An arginine near the start of a helix marked the middle of the site on the target, a bacterial methylated-DNA-[protein]-cysteine S-methyltransferase DNA binding domain-containing protein. An antibody Fv was modelled against this helix and its surroundings, and each variant was compared with the reference, the best design up to that point. All structures and outcomes here were predicted by computation, and none was confirmed by experiment.

Target sequence: MVDQDVLVERVLRAVEQVPPGRVVSYGDLAGLVGIGPRQVGSLMRHWGANVAWWRVTNHAGDFPADLLARARPHWEREGIEVKPNGLGCRIAAYRVDLEQLARDYACATDGLGGSDTAG

Starting design: VH: QVQLVQSGAEVKKPGASVKVSCKASGYTFIDAIINWVRQATGQGLEWMGWMYPHDGQTGYAQKFQGRVTMTRNTSISTAYMELSSLRSEDTAVYYCAREEEPLLLLPDLGMDVWGQGTTVTVSS VL: QSVLTQPPSVSAAPGQKVTISCSGSSSNIGFFDVYWYQQLPGTAPKLLIYSNNNRPSGIPDRFSGSKSGTSATLGITGLQTGDEADYYCGTNDSSLLTSGVFGGGTKLTVL

The two are predicted to dock like this:
């Protein structure tokens, strides 16, 4: 049985490894952490305020309007461009290097319990 | 109109494999997650896994790890579920179901469009 | 194996109301949103309630959902013979990393 706090921490630490100027999708994080994209979205909605949530979008780079307004200053600061349609960022141009993210995530979660802990 | 159309019924022997297709229309295929759910006769729904058509990423229920493979061909908007080493208890109706990708703050719609189902019968 | 418990059956007369319960735990209903699906005889399931208490377009307001603690409830008022179906709750579970879960289903008979 996976501790809920450890699951939250795994997702948040994965986000922490995304460097400024790069973005990742919920699907990318789901594959990395080993959970579903809806679960990542739910965890980010409830717990993501303490990490760079503006670097996590859907596959199209989109946010809801009020989060978009809050994300745009961060994107401007980090050099992440908004799409021509204004609904989100140009994720295709700014997607994080997923192989490097996986290595950094593995390092950052080393010793953290999870789905395979001795129970 | 959003629609998922599945391949026809299959009869298989134990130990064989089955591959069910699910063709999507009426929406942008890569924008939503495809779930696979099965239902044995007179039984409830059993979630098997999800597949994200954008990049082919999957997640499988532990019960099916090692036996199930979920794939897609984006050029024809079609998802596939292959179940190997079939047993008689795999006899069921297999459904594909669409789930929209999360947008923070908005409620998730869940599995809002379902295919018609594909009956797979495994008999000796 | 269902981690969500529903009564196997309920029945009521046309025009009456019925509730269908879905009991879970802190790892599922207590942590994630609940969904309800209707399955009419011989058909695929259909989304009835999403995110605890929302109705998709086309679902009449006599169908309602609620959630409290580790339990969820589907309410149906003004029962019609066409409501005779199997009803399933579904959600995610933090202990089942990659999988969603369904309740065992409730057969509604309208007599």
């Amino acid at each position: 049985m996976v501790d809920q706090d450890v699951l939250v921490e795994r997702v948040l630490r994965a986000v922490e490894q995304v460097p400024p100027g790069r973005v990742v999708s919920y699907g990318d994080l789901a594959g990395l952490v080993g959970i579903g994209p809806r679960q990542v979205g739910s965890l980010m909605r409830h717990w993501g305020a303490n990490v760079a949530w503006w670097r996590v979008t859907n596959h199209a780079g989109d946010f809801p309007a009020d989060l978009l307004a809050r994300a745009r200053p961060h994107w401007e600061r980090e050099g992440i461009e908004v799409k021509p349609n204004g609904l989100g960022c140009r994720i295709a141009a700014y997607r994080v290097d997923l192989e490097q993210l996986a290595r950094d995530y593995a390092c950052a979660t080393d010793g953290l319990g999870g789905s395979d802990t001795a129970g | 109109q959003v629609q998922l159309v599945q391949s026809g019924a299959e009869v298989k022997k134990p130990g064989a494999s089955v591959k069910v297709s699910c063709k999507a229309s009426g929406y942008t295929f890569i924008d939503a997650i495809i779930n696979w759910v099965r239902q044995a006769t007179g039984q409830g729904l059993e979630w098997m896994g999800w597949m994200y058509p954008h990049d082919g990423q999957t997640g499988y229920a532990q019960k099916f790890q090692g036996r199930v493979t979920m794939t897609r061909n984006t050029s024809i908007s079609t998802a596939y579920m292959e179940l190997s080493s079939l047993r008689s208890e795999d006899t069921a109706v297999y459904y594909c179901a669409r789930e929209e990708e999360p947008l923070l703050l908005l409620p998730d719609l869940g599995m809002d469009v379902w295919g018609q189902g594909t009956t797979v019968t495994v008999s000796s | 194996q269902s981690v969500l418990t529903q009564p196997p059956s309920v029945s009521a007369a046309p025009g009456q109301k019925v509730t269908i319960s879905c009991s879970g735990s802190s790892s599922n209903i207590g942590f994630f949103d609940v969904y309800w699906y209707q399955q009419l005889p011989g058909t695929a399931p259909k989304l009835l309630i999403y995110s605890n208490n929302n109705r998709p377009s086309g679902i009449p307001d006599r169908f309602s959902g609620s959630k409290s603690g580790t339990s969820a409830t589907l309410g149906i008022t003004g029962l019609q013979t066409g409501d005779e179906a199997d009803y399933y709750c579904g959600t995610n579970d933090s202990s089942l990393l990659t999988s969603g879960v369904f309740g065992g289903g409730t057969k509604l008979t309208v007599l």

Numbering runs sequentially along each chain, not by an antibody scheme. Binder residues carry the prefix VH or VL; those without one belong to the target, like that arginine, Arg38.

## Round 1: VH I33T + VL F31Q

Two nonpolar side chains became polar. VH Ile33 in CDR-H1 had rested on Pro37, and VL Phe31 in CDR-L1 on Gln4, Val8 and Leu43. The variant came out far behind in the prediction. It could not be placed reliably on the target, and although lost hydrophobic packing was a plausible cause, neither change could be blamed individually.

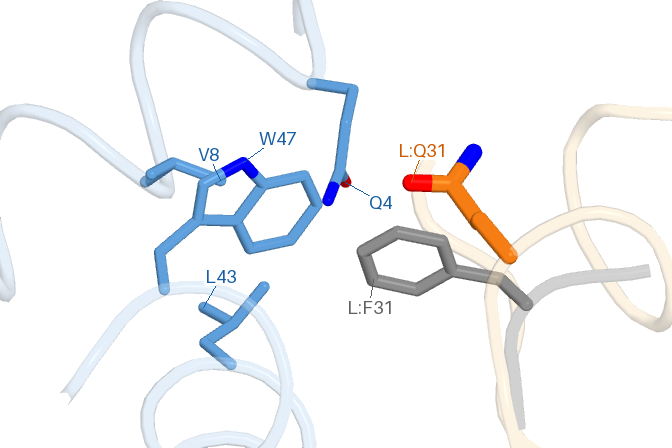
VL F31Q, with the old side chain in gray, the new one in orange, and the target's Gln4, Val8, Leu43 and Trp47 in blue. In every panel, a dashed line is a polar contact in that particular model; only those that persist from model to model count as bonds in the text.

## Round 2: VH E101L

VH Glu101 in CDR-H3 lay against Asn58 and His59 and hydrogen-bonded to the His59 backbone. With leucine there, the design fell behind the reference. No dependable model of the complex emerged, but a leucine side chain cannot form hydrogen bonds and probably suited this polar patch less well.

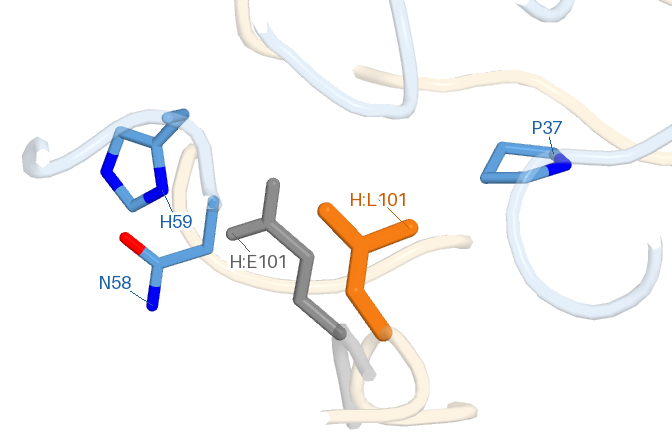
VH E101L laid onto the earlier design's pose, beside Pro37, Asn58 and His59.

## Round 3: VH L105K

Further along CDR-H3, VH Leu105 touched Leu67. Lysine came out behind, so the starting design remained the reference. The variant's position on the target was uncertain; a charge may have been costly beside a nonpolar partner.

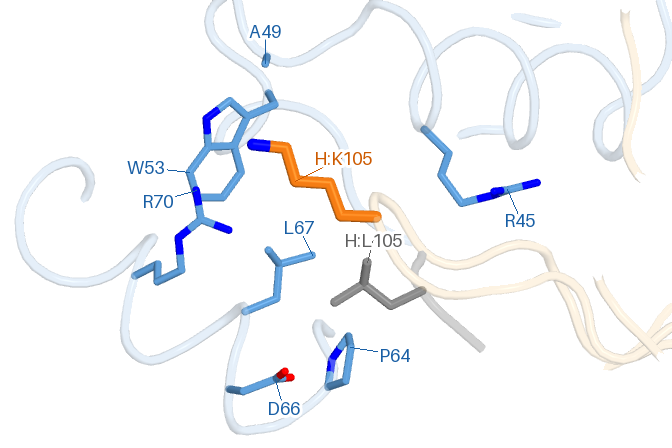
VH L105K near Arg45, Trp53, Leu67 and Arg70.

## Round 4: VH L105F

The same leucine, with its contact to Leu67, was changed to phenylalanine. This variant came out ahead in the prediction and became the reference. The ring kept Leu67 and also reached Met44, Arg45, Gly48, Ala49 and Trp53. It appeared to fill a largely nonpolar recess that leucine had only bordered.

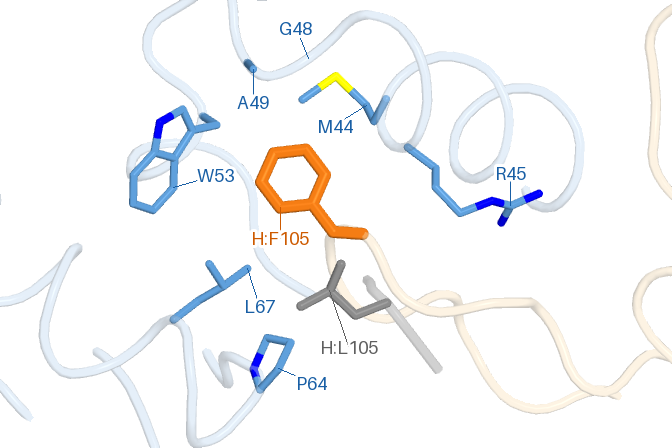
VH L105F among Met44, Arg45, Gly48, Ala49, Trp53 and Leu67.

## Round 5: VH F105V

Valine replaced the new VH Phe105 in the recess around Met44, Trp53 and Leu67. The prediction put it behind. Valine reached only Leu67, and neighboring VH Leu104 lost its contact with Phe63. Hydrophobic character without sufficient size was apparently not enough.

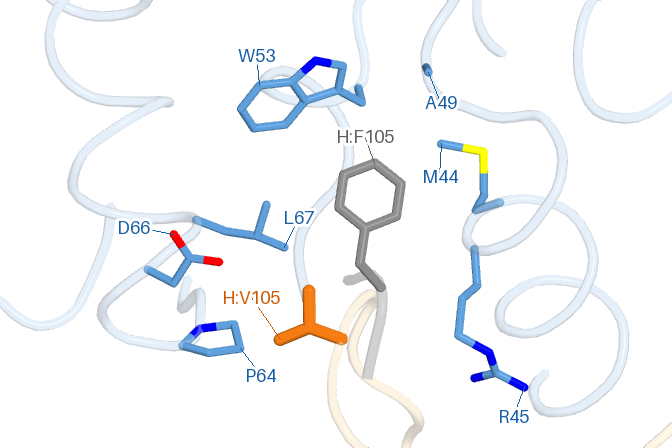
VH F105V with Met44, Arg45, Ala49, Trp53 and Leu67.

## Round 6: VL F31N

In the reference, VL Phe31 covered Gln4, Val8, Leu43 and Trp47. Asparagine in its place came out behind. It hydrogen-bonded to Gln4 but left the nonpolar residues, while nearby contacts shifted and VL Ser26 lost its own bond to Gln4. The new polar interaction probably could not repay the loss of hydrophobic burial.

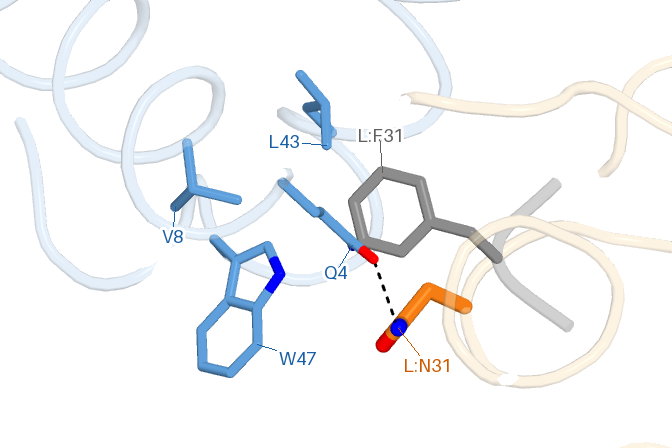
VL F31N beside Gln4, Val8, Leu43 and Trp47.

## Round 7: VH D31Y + VH F105L

VH Asp31 in CDR-H1, hydrogen-bonded to His59, became tyrosine, while VH Phe105 in the Trp53 recess returned to leucine. Together they left the design behind the reference. Tyrosine lay against His59 and Ala60 without the hydrogen bond, and leucine again touched only Leu67. Round 4 had already ranked leucine below phenylalanine, so the tyrosine's own effect remained unknown.

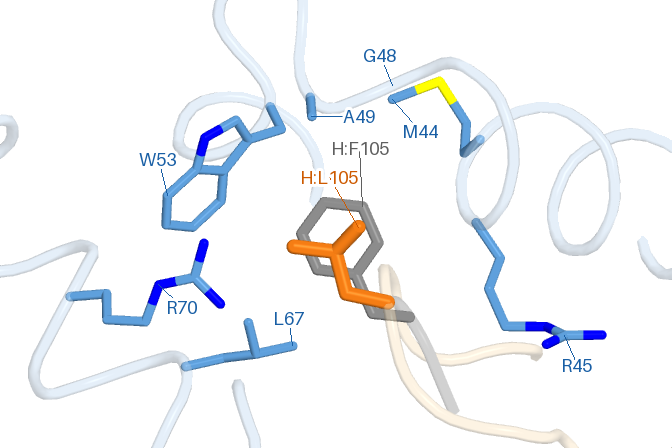
VH F105L with Met44, Arg45, Gly48, Ala49, Trp53 and Leu67.

## Round 8: VL F32H

VL Phe32 in CDR-L1 leaned on Gln39 and Ser42 of the central helix. Histidine finished behind in the prediction. The smaller, more polar ring merely grazed Gln39, and CDR-H3 lost some packing against His59, Phe63 and Arg45. A large ring here may have helped to seat the Fv as a whole.

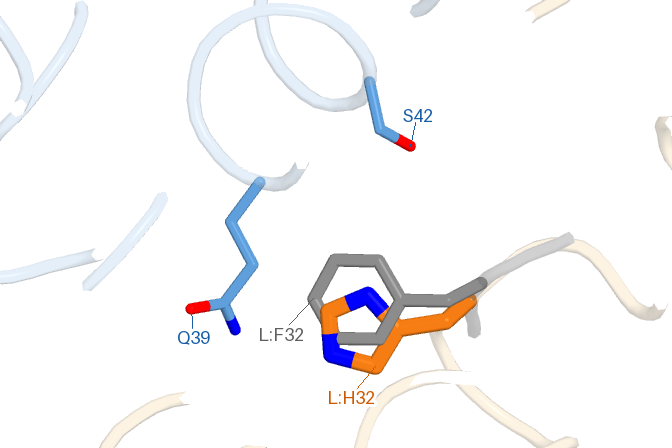
VL F32H next to Gln39 and Ser42.

## Round 9: VL S26Q

VL Ser26 in CDR-L1 used its backbone to hydrogen-bond to Gln4. Glutamine came out about level and was not carried forward. The same bond persisted, which likely explained the tolerance, since a main-chain interaction often survives a change of side chain.

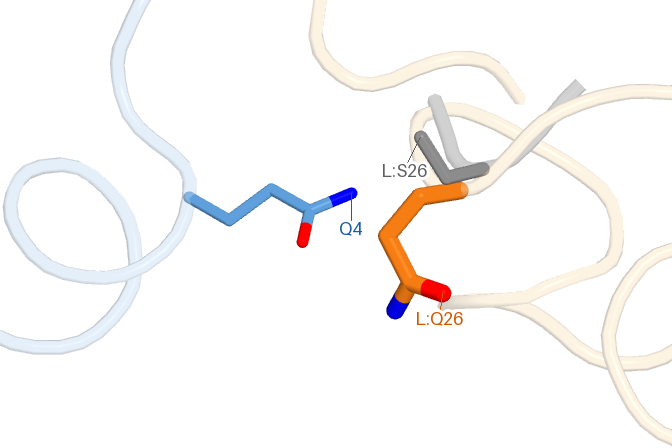
VL S26Q beside Gln4.

## Round 10: VH E99R

VH Glu99, at the base of CDR-H3, lay against Arg38 and formed a salt bridge with it. Reversing the charge put the design far behind. The predicted complex was too uncertain for its contacts to be read, but an attraction to Arg38 had most likely turned into repulsion.

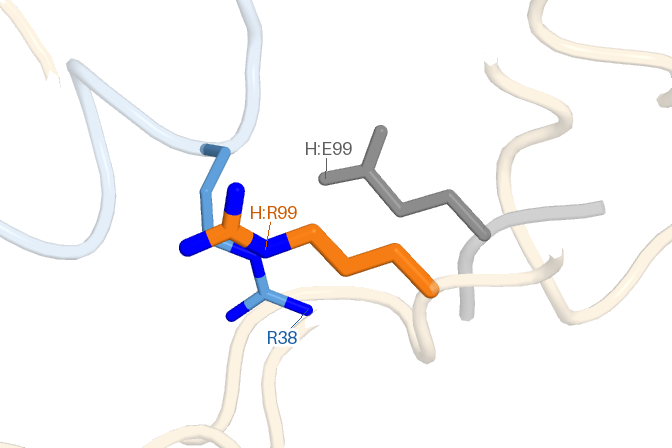
VH E99R with Arg38.

## Round 11: VH D55R

VH Asp55 in CDR-H2 had no consistent partner in the reference, though it had sat near the like-charged Asp28 in the starting design. Arginine ended roughly level, and the aspartate was retained. The new side chain formed a salt bridge with Asp28 but also approached the positive Arg95, while other contacts came and went. Gains and losses may have cancelled out.

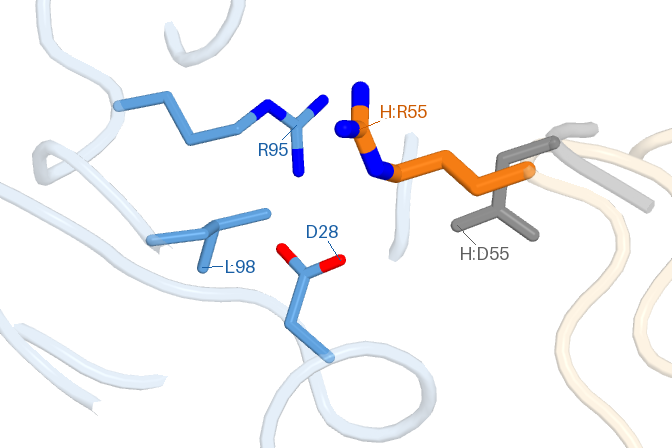
VH D55R near Asp28, Arg95 and Leu98.

## Round 12: VH Y52L

VH Tyr52 in CDR-H2, which rested on Gly27, was changed to leucine. The variant came out far ahead and took over as the reference. Leucine settled against Pro37 instead. In CDR-H3, the VH Glu100 backbone gained a hydrogen bond to Arg38, and VH Asp108 gained packing and a salt bridge with it. The smaller side chain perhaps allowed a closer fit around the start of the helix.

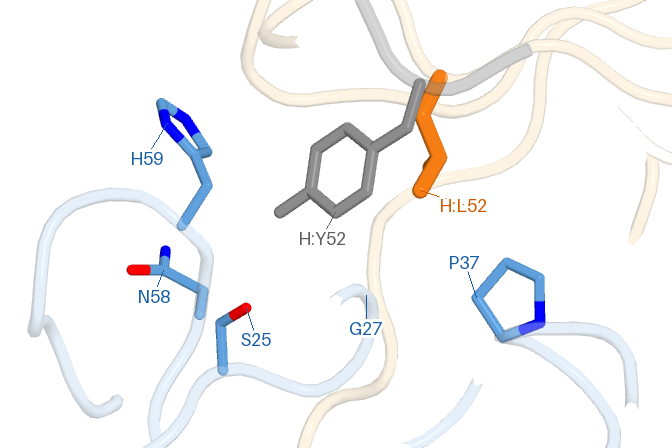
VH Y52L with Ser25, Gly27, Pro37, Asn58 and His59.

## Round 13: VL F32W + VL D33E

Two CDR-L1 neighbors were enlarged: VL Phe32, on Gln39 and Ser42, and VL Asp33, salt-bridged to Arg45. The pair moved ahead in the prediction, and both changes were kept. Tryptophan added Leu7 and Leu43 to the old ring's contacts, while glutamate held the salt bridge and hydrogen-bonded to Ser42 and His46.

Elsewhere, the Arg38 contacts gained in round 12 disappeared, as VL Asn92 bonded to Arg38 and VL Ser94 to Gln4. Longer reach plausibly helped, but the credit could not be assigned to either change alone.

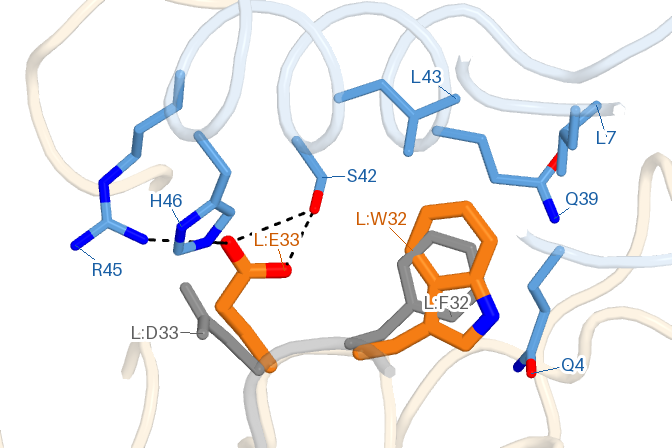
VL F32W + VL D33E among Leu7, Gln39, Ser42, Leu43, Arg45 and His46.

## Round 14: VH P102W

VH Pro102 in CDR-H3 sat against Tyr26 and Gly41. Tryptophan came out far behind the reference. Yet it kept those partners, added Pro37 and Arg38, and hydrogen-bonded to the Pro37 backbone, so the contacts did not explain the result. Proline may have held the loop in shape, or the bulky ring may have crowded the helix.

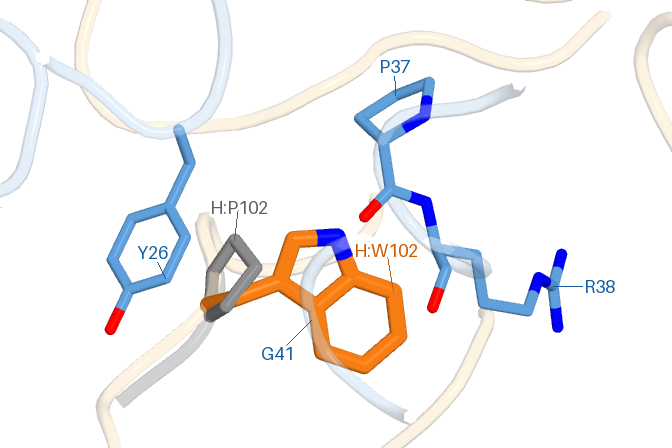
VH P102W beside Tyr26, Pro37, Arg38 and Gly41.

## What the target asked of a binder

The best design was the reference from round 13, carrying VH Y52L + VH L105F + VL F32W + VL D33E. It came out far ahead of the start, with a confidently predicted interface.

Final design: VH: QVQLVQSGAEVKKPGASVKVSCKASGYTFIDAIINWVRQATGQGLEWMGWMLPHDGQTGYAQKFQGRVTMTRNTSISTAYMELSSLRSEDTAVYYCAREEEPLLFLPDLGMDVWGQGTTVTVSS VL: QSVLTQPPSVSAAPGQKVTISCSGSSSNIGFWEVYWYQQLPGTAPKLLIYSNNNRPSGIPDRFSGSKSGTSATLGITGLQTGDEADYYCGTNDSSLLTSGVFGGGTKLTVL

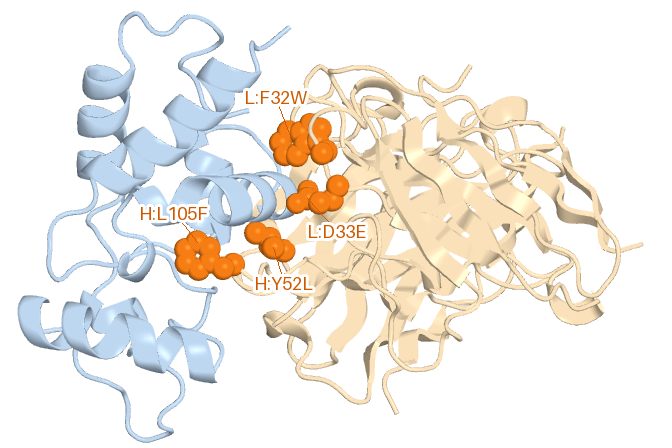
The whole final complex, with the target in pale blue, the binder in pale orange and the side chains that differ from the start as orange spheres.

The predictions favored large aromatic rings along the central helix and beside it: phenylalanine at VH 105 for the recess by Trp53 and Leu67, phenylalanine at VL 31 over Leu43 and Trp47, and tryptophan at VL 32, tested only together with glutamate at VL 33 facing Arg45. Near Pro37 and Gly41 they preferred more compact side chains, leucine at VH 52 and proline at VH 102. The polar parts of the site were best served by glutamate at VH 99 opposite Arg38 and at VH 101 beside His59. VL 26 and VH 55 tolerated the changes tried.

The predictions disfavored a positive charge facing Arg38, leucine at VH 101, smaller or more polar replacements for the rings at VH 105, VL 31 and VL 32, and tryptophan at VH 102, despite the contacts it added.